# Nanobody design against a CENP-V/GFA domain-containing protein

Target, a CENP-V/GFA domain-containing protein: MLYQGSCHCGAIAFEAEADAPITEVTSCNCSICRRKGSLLWFVPRAKLTLKTPESAMSTYTFRTHKIEHKFCATCGVSPLAFATAPDGTPMAAVNVRCLPDVELNGLKVNEFDGKSL

Starting nanobody, numbered sequentially: QVQLVESGGGLVQAGGSLRLSCAASGRTFRIMGMGWFRRAPGKEREFVATIELVQGLKFYTDSVKGRFTISRDHAKNTVSLQMNSLRPEDTAVYYCAAAHDIFQLLDDDDYAYWGQGTRVTVSA

Backbone model:
Amino acid sequence: MLYQGSCHCGAIAFEAEADAPITEVTSCNCSICRRKGSLLWFVPRAKLTLKTPESAMSTYTFRTHKIEHKFCATCGVSPLAFATAPDGTPMAAVNVRCLPDVELNGLKVNEFDGKSL
Amino acid sequence: QVQLVESGGGLVQAGGSLRLSCAASGRTFRIMGMGWFRRAPGKEREFVATIELVQGLKFYTDSVKGRFTISRDHAKNTVSLQMNSLRPEDTAVYYCAAAHDIFQLLDDDDYAYWGQGTRVTVSA
Repeated sequence: MLYQGSCHCGAIAFEAEADAPITEVTSCNCSICRRKGSLLWFVPRAKLTLKTPESAMSTYTFRTHKIEHKFCATCGVSPLAFATAPDGTPMAAVNVRCLPDVELNGLKVNEFDGKSL
Repeated sequence: QVQLVESGGGLVQAGGSLRLSCAASGRTFRIMGMGWFRRAPGKEREFVATIELVQGLKFYTDSVKGRFTISRDHAKNTVSLQMNSLRPEDTAVYYCAAAHDIFQLLDDDDYAYWGQGTRVTVSA
């Protein structure tokens, strides 16, 4: 399945390919995730196609600086984070709140307690 | 605190198979992912395989792809590593590790919990 995604103002837009409908996501309560409220779904970068320039995304990193949290400087929405899997595969964490075709009320949300971070 | 206990190590001839298991116990936060790392004599610890426990995503180091399979048991908080077509260079102490948030899983230097290790020896 192909999902369309964007920040609120459209300055960041992308397509994400899923093998099946997105029904199960992750909610992390770590320091940044508890502030953003993101609902995360993970995909290889090869299945993510940016429709807007990568330079349109602002980047925030902290701690080890290995996770690039992408956000829109205009509207403040954070649709994506980029990382590298342990096997070297480029990965994206997709905030499914930014995917209009995902029915949020029907999702299974797996909550994690990240307060120790 | 979470404790990780590995099992299934031992001595095997090249071409043989072993199955490692890792059980998580104790005072636990929800574990988002579990993985296997190994340390060969005189070498630094290296990544072997990891499984993300919500979507079932699996990652393997190149040298084990097609030979090792990571899986989660239906029993909660248990992960296994099936090791087939073993080679002498697979000889190492194998450690189970666990991440309790998604970004620990993606940052291989930052796994929160580690087991004591189980020795695997592959003879020529």

All structures and effects on binding described here are computed predictions, not measurements.

## CDR2 and its neighboring loops

What happens when binder glutamine 55 changes to isoleucine, isoleucine 102 to phenylalanine and aspartate 110 to tryptophan?

The variant is predicted to destabilize the complex greatly, so the starting design remains the parent, the design on which substitutions are made. In the parent, Gln55 lies against target Trp41 and Phe42 and hydrogen-bonds to the Phe42 backbone, Ile102 also meets Phe42, and Asp110 pairs with target Arg63. The variant cannot be placed reliably, leaving its contacts unknown.

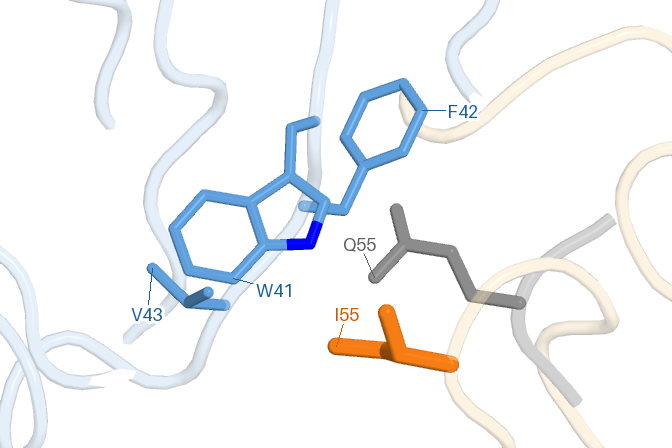
Glutamine 55 (old side chain, gray) to isoleucine (new, orange), with target Trp41, Phe42 and Val43 in blue. In every panel, a dashed line is a polar contact in that particular model; the text counts only contacts that most of the models share.

How does the binder respond to arginine 30 to serine, valine 54 to threonine and aspartate 107 to glutamate?

The set is computed to be neutral, and the parent stays. Binder positions 30 and 54 give up packing on target Phe112, while Thr54 gains a hydrogen bond to target Thr26. Glu107 reaches target Ile67 but lacks the salt bridge to Lys66. Gains and losses may cancel.

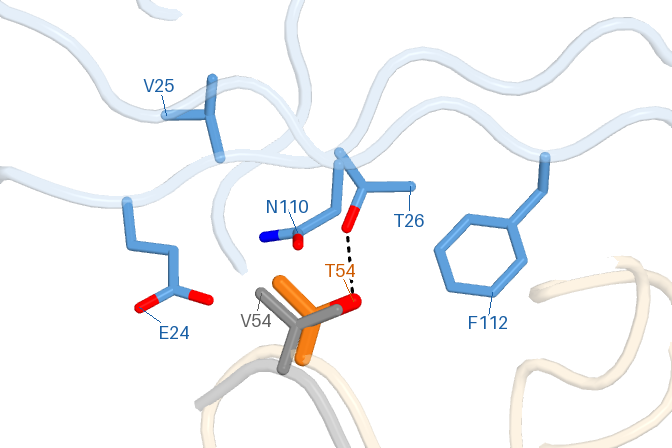
Valine 54 to threonine, with target Glu24, Thr26, Asn110 and Phe112.

What follows from phenylalanine 29 to histidine, glutamine 55 to threonine and phenylalanine 103 to threonine?

These substitutions are computed to be strongly unfavorable, with no dependable binding mode. Binder Phe29 only grazes target Asp113, but Phe103 sits among target Cys33, Leu40, Ile67 and His69. Threonine may be too short to fill that site or to match the reach of binder Gln55.

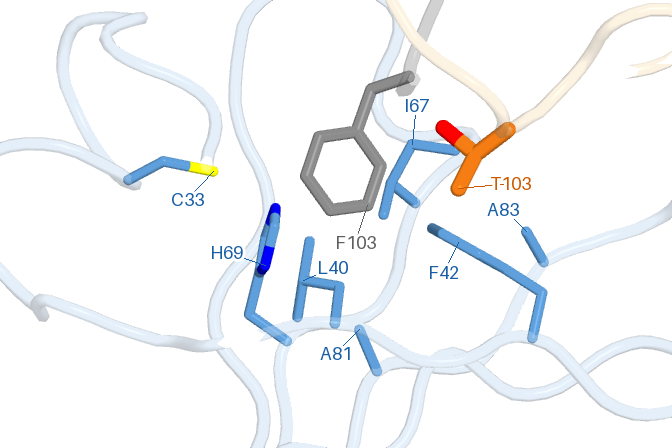
Phenylalanine 103 to threonine, overlaid on the parent's pose, near target Cys33, Leu40, Ile67 and His69.

What about glutamine 55 to leucine, phenylalanine 59 to tryptophan and isoleucine 102 to tyrosine?

The variant is predicted to be severely destabilizing, and its orientation is uncertain. Leucine cannot make the side-chain hydrogen bond of binder Gln55. The larger rings might also crowd target Ala85, Asp87 and Met91 at binder position 59, or target Phe42 at position 102.

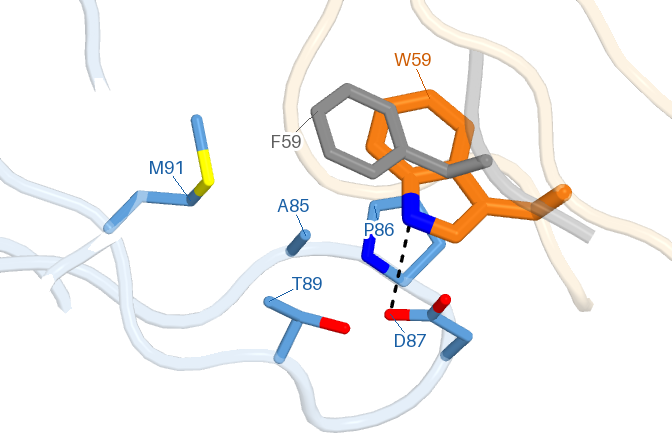
Phenylalanine 59 to tryptophan, beside target Ala85, Asp87 and Met91.

How do glutamine 55 to glycine and aspartate 108 to tryptophan fare?

The pair is computed to be highly unfavorable, and no convincing complex emerges. It removes both the binder's Gln55 side chain and the charge that Asp108, resting on target Pro86, offers to target Lys66. Either loss could matter.

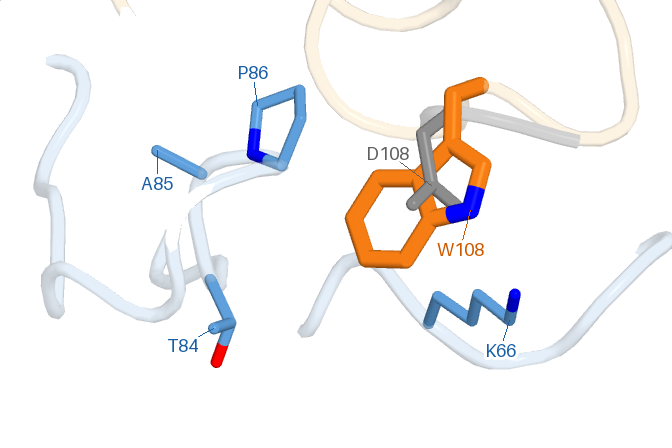
Aspartate 108 to tryptophan, near target Lys66 and Pro86.

What is the effect of valine 54 to glycine with phenylalanine 103 to proline?

Together they are predicted to destabilize the complex sharply, leaving the binder's position unresolved. Glycine has no side chain to lay against target Glu24, Asn110 and Phe112. Proline takes the aromatic ring away from target Leu40 and Ile67 and may distort CDR3.

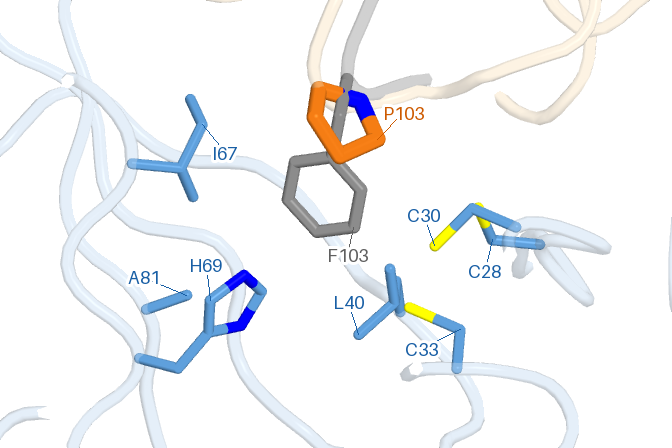
Phenylalanine 103 to proline, among target Cys33, Leu40, Ile67 and His69.

## CDR1, CDR2 and the target's strands

What comes of phenylalanine 29 to arginine and methionine 32 to phenylalanine?

This variant is predicted to stabilize the complex and becomes the parent. Binder Phe32 keeps methionine's contacts with target Thr26 and Phe112 and adds Phe42, whereas Arg29 only brushes target Glu111 through Asp113. Aromatic packing is a plausible cause, though neither substitution is tested alone. The binder also shifts: its Phe103 leaves target Cys33 and His69 for Phe42, and its Leu106 leaves target Ala83.

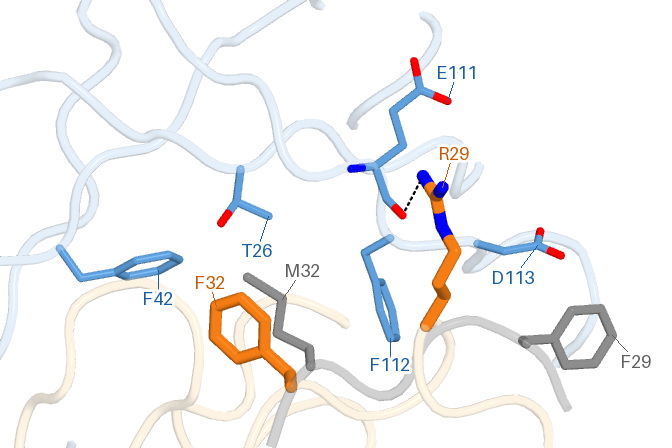
Methionine 32 to phenylalanine and phenylalanine 29 to arginine, with target Thr26, Phe42, Phe112 and Asp113.

How does this parent respond to valine 54 to isoleucine and glutamine 55 to tyrosine?

The change is computed to be very unfavorable, with no trustworthy placement. Extra bulk may fit poorly where binder Val54 meets target Glu24 and Asn110, and tyrosine is unlikely to reproduce glutamine's bond to the target Phe42 backbone.

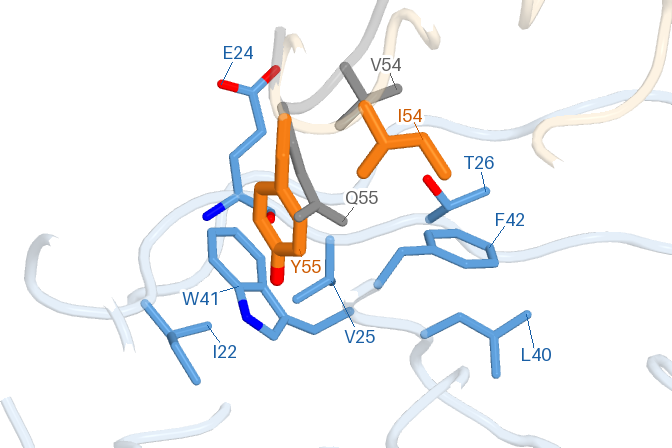
Glutamine 55 to tyrosine and valine 54 to isoleucine, overlaid on the parent's pose, near target Glu24, Trp41 and Phe42.

## The target loops around Pro86 and Lys66

What do arginine 29 to asparagine, phenylalanine 59 to methionine and aspartate 107 to tyrosine do?

They are predicted to destabilize the complex greatly, and its geometry becomes uncertain. Binder Arg29 and Asp107 make only glancing contacts, while Phe59 covers target Ala85, Pro86, Asp87 and Met91, so losing its ring is the likeliest cause.

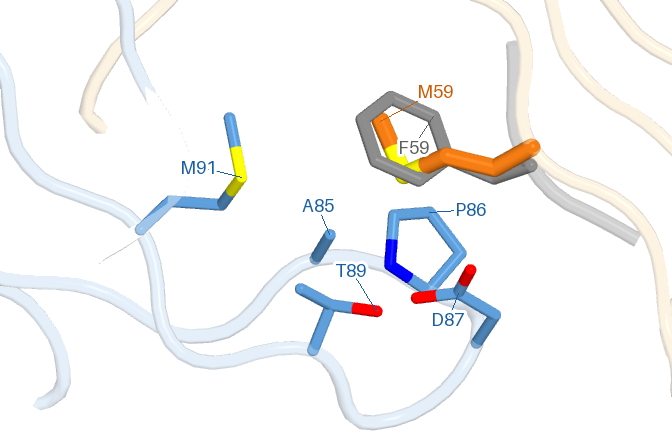
Phenylalanine 59 to methionine, beside target Ala85, Pro86, Asp87 and Met91.

And threonine 50 to glutamate with aspartate 108 to threonine?

Predicted stability is essentially unchanged, so the parent is kept. Binder position 50 rests on target Pro86 either way. Thr108 now joins it, and binder Ile102 reaches target Leu40, but these additions bring no evident benefit.

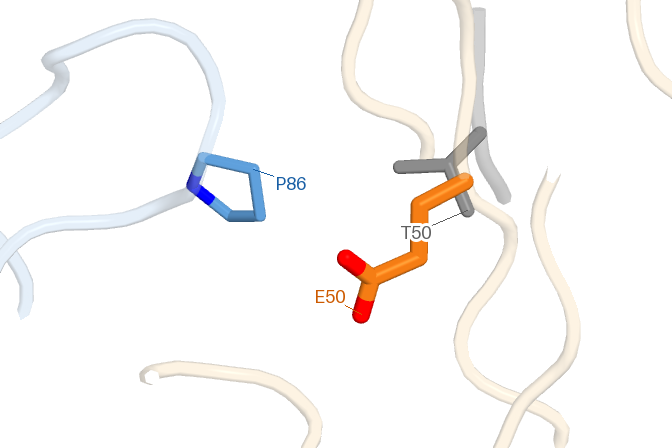
Threonine 50 to glutamate, next to target Pro86.

What results from phenylalanine 59 to histidine and aspartate 101 to valine?

The computed effect is strongly unfavorable, without a credible bound arrangement. Histidine is smaller and more polar than phenylalanine and may cover target Pro86 and Met91 poorly. Binder Asp101 has no persistent target contact in the parent, although it could shape CDR3.

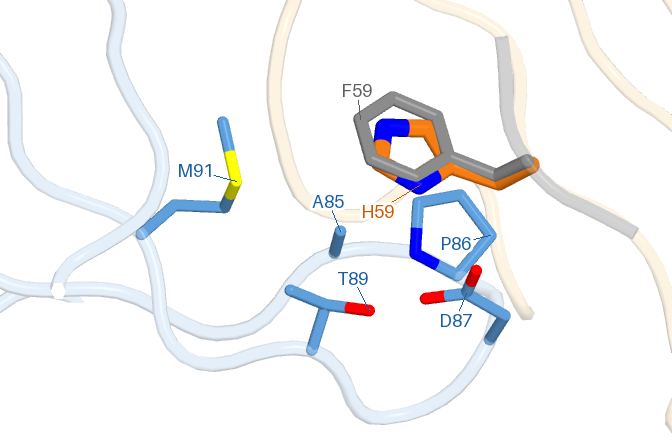
Phenylalanine 59 to histidine, with target Ala85, Pro86, Asp87 and Met91.

How do aspartate 109 to tryptophan and tyrosine 111 to phenylalanine compare with the parent?

They are computed to make little difference and are not carried forward. Binder Trp109 gains packing on target Lys66, position 111 loses a faint contact with target Pro86, and Phe103 trades target Phe42 for His69.

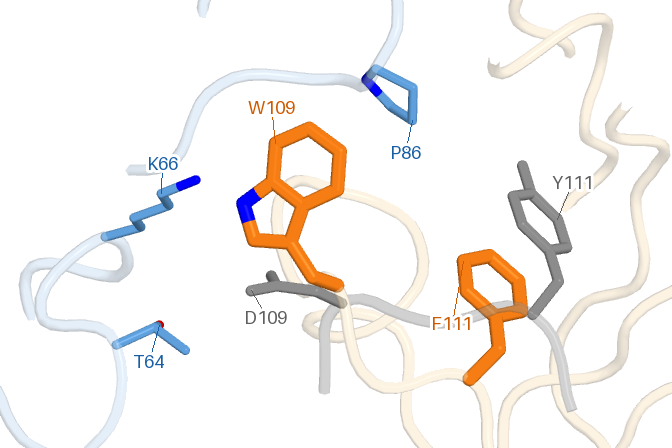
Aspartate 109 to tryptophan and tyrosine 111 to phenylalanine, near target Thr64, Lys66 and Pro86.

What happens with arginine 27 to isoleucine, phenylalanine 59 to isoleucine and aspartate 101 to leucine?

A large destabilization is predicted, and the new contacts cannot be read reliably. Binder Arg27 only skims target Asp113. A branched chain may be a poor replacement for the flat ring of binder Phe59, but the loss of Asp101 again confounds that reading.

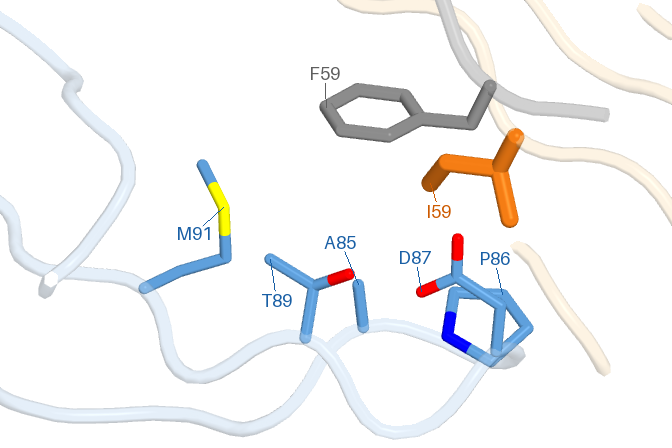
Phenylalanine 59 to isoleucine, near target Ala85, Pro86, Asp87 and Met91.

## The middle of CDR3

What is the effect of arginine 30 to threonine, glutamine 104 to glycine and leucine 106 to alanine?

The variant is computed to be unfavorable. Binder Thr30 packs against target Asp113, replacing arginine's light, scattered contacts. Position 104 exchanges packing on target Lys66 for a backbone hydrogen bond with Thr84, and Ala106 reaches target Pro86. These contacts do not explain the decline.

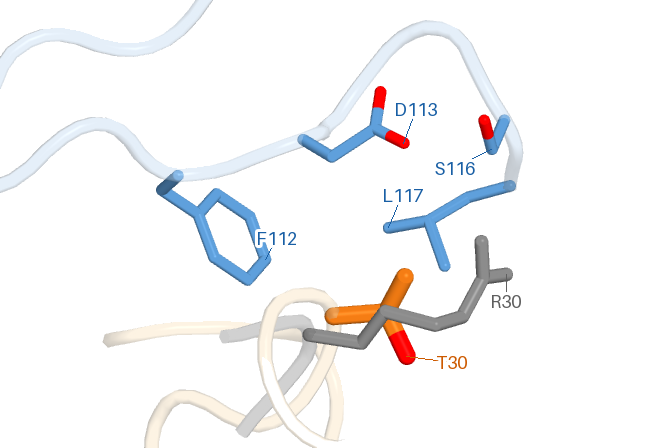
Arginine 30 to threonine, with target Phe112, Asp113, Ser116 and Leu117.

What is the effect of isoleucine 102 to tryptophan, glutamine 104 to glycine and leucine 105 to serine?

The variant is predicted to stabilize the complex greatly and becomes the parent. Where binder Ile102 merely grazes target Pro86, Trp102 nestles among target Cys33, Leu40, Phe42, Ile67, His69 and Ala93. Its broad ring probably suits this largely hydrophobic pocket, though the substitutions are not tested separately. Binder Ser105 hydrogen-bonds to target Lys66, which position 104 releases, and Gly104 may help the loop turn. Elsewhere, binder Asp101 gains target Leu117 and Phe32 loses target Thr26.

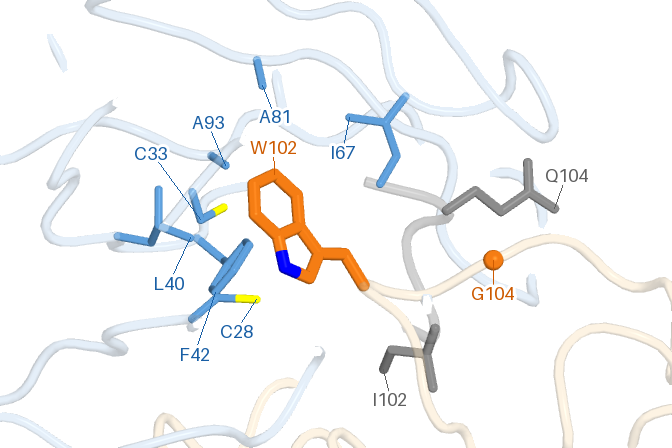
Isoleucine 102 to tryptophan and glutamine 104 to glycine, with the old binder overlaid on the new pose, among target Cys33, Leu40, Phe42 and Ile67.

## Around the central pocket

How do arginine 29 to serine, glutamate 52 to asparagine and tyrosine 111 to tryptophan fare?

They are computed to be strongly unfavorable. Binder Ser29 keeps a backbone hydrogen bond with target Asp113 but lacks arginine's packing on Glu111, while Asn52 and Trp111 touch the target only lightly. Binder Val54, Asp101 and Trp102 lose target Asn110, Leu117 and His69, respectively, suggesting a wider disturbance.

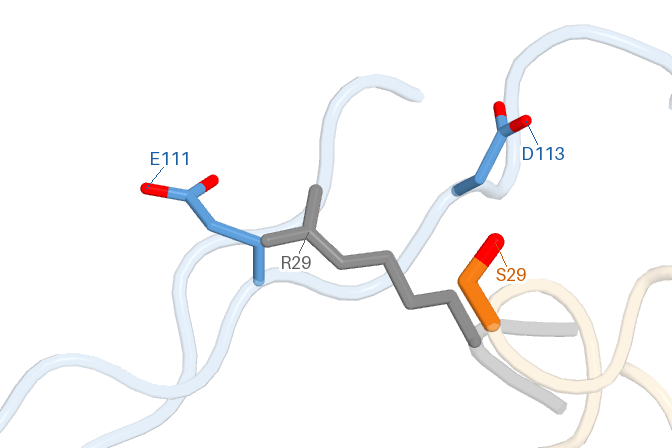
Arginine 29 to serine, beside target Glu111 and Asp113.

What follows from isoleucine 31 to valine, valine 54 to threonine and leucine 106 to serine?

The set is predicted to destabilize the complex. Binder position 31 stays marginal and Thr54 again bonds to target Thr26, but Ser106 gives up leucine's packing on target Pro86 and Asp87. Binder Thr50 also loses Pro86, and Trp102 trades target Cys33 and His69 for Ala81. Since Thr54 appears earlier in a neutral variant, losing Leu106 seems the likelier cause.

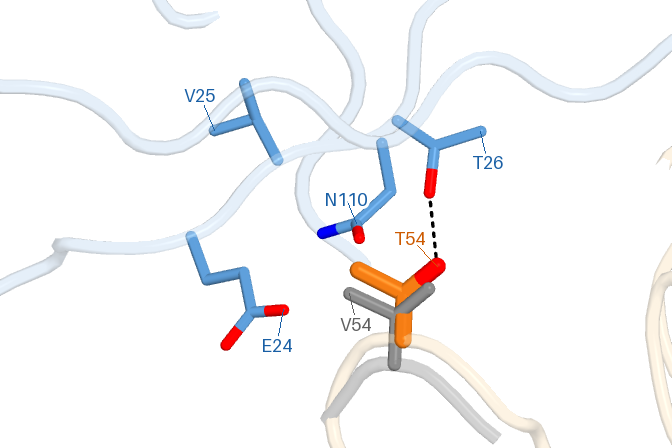
Valine 54 to threonine, near target Glu24, Thr26 and Asn110.

What comes of valine 54 to serine, phenylalanine 59 to valine and aspartate 110 to tyrosine?

The combination is computed to be highly unfavorable. Binder Val59 retains only target Asp87, Tyr110 forfeits the salt bridge to target Lys66, and binder Phe47 and Thr50 lose target Pro86. These losses apparently outweigh new hydrogen bonds from Ser54 to target Thr26 and Asn110, and added packing by binder Phe32 and Trp102.

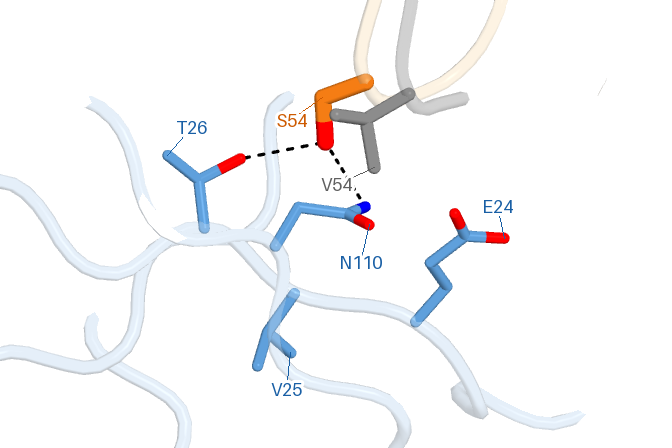
Valine 54 to serine, with target Glu24, Thr26 and Asn110.

## The whole interface

The best design overall: QVQLVESGGGLVQAGGSLRLSCAASGRTRRIFGMGWFRRAPGKEREFVATIELVQGLKFYTDSVKGRFTISRDHAKNTVSLQMNSLRPEDTAVYYCAAAHDWFGSLDDDDYAYWGQGTRVTVSA

It carries Arg29, Phe32, Trp102, Gly104 and Ser105 and is predicted to form a far more stable complex than the starting nanobody, with moderate confidence in the modelled interface.

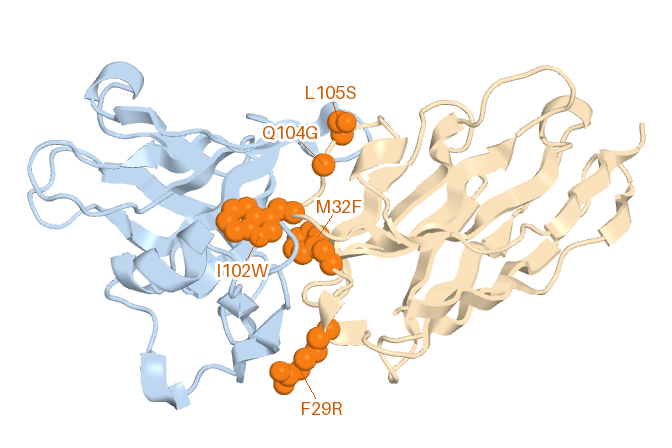
The final complex, with the target pale blue, the binder pale orange and substituted side chains as orange spheres.

The predictions favor an aromatic core: tryptophan at binder position 102 in the pocket around target Leu40, Phe42 and Ile67, phenylalanine at 32 against target Phe42 and Phe112, and phenylalanines at 59 and 103 over target Ala85, Pro86 and Met91. Around it, they favor glutamine at 55 for the target Phe42 backbone, arginine at 29 along target Glu111, leucine at 106 on target Pro86, and serine at 105 and aspartate at 110 as polar partners for target Lys66.

Because substitutions come in groups, each preference is an inference. The predictions argue most consistently against replacing binder Gln55, Phe59 or Phe103, and they give no support to trading hydrophobic packing for extra hydrogen bonds at the edge.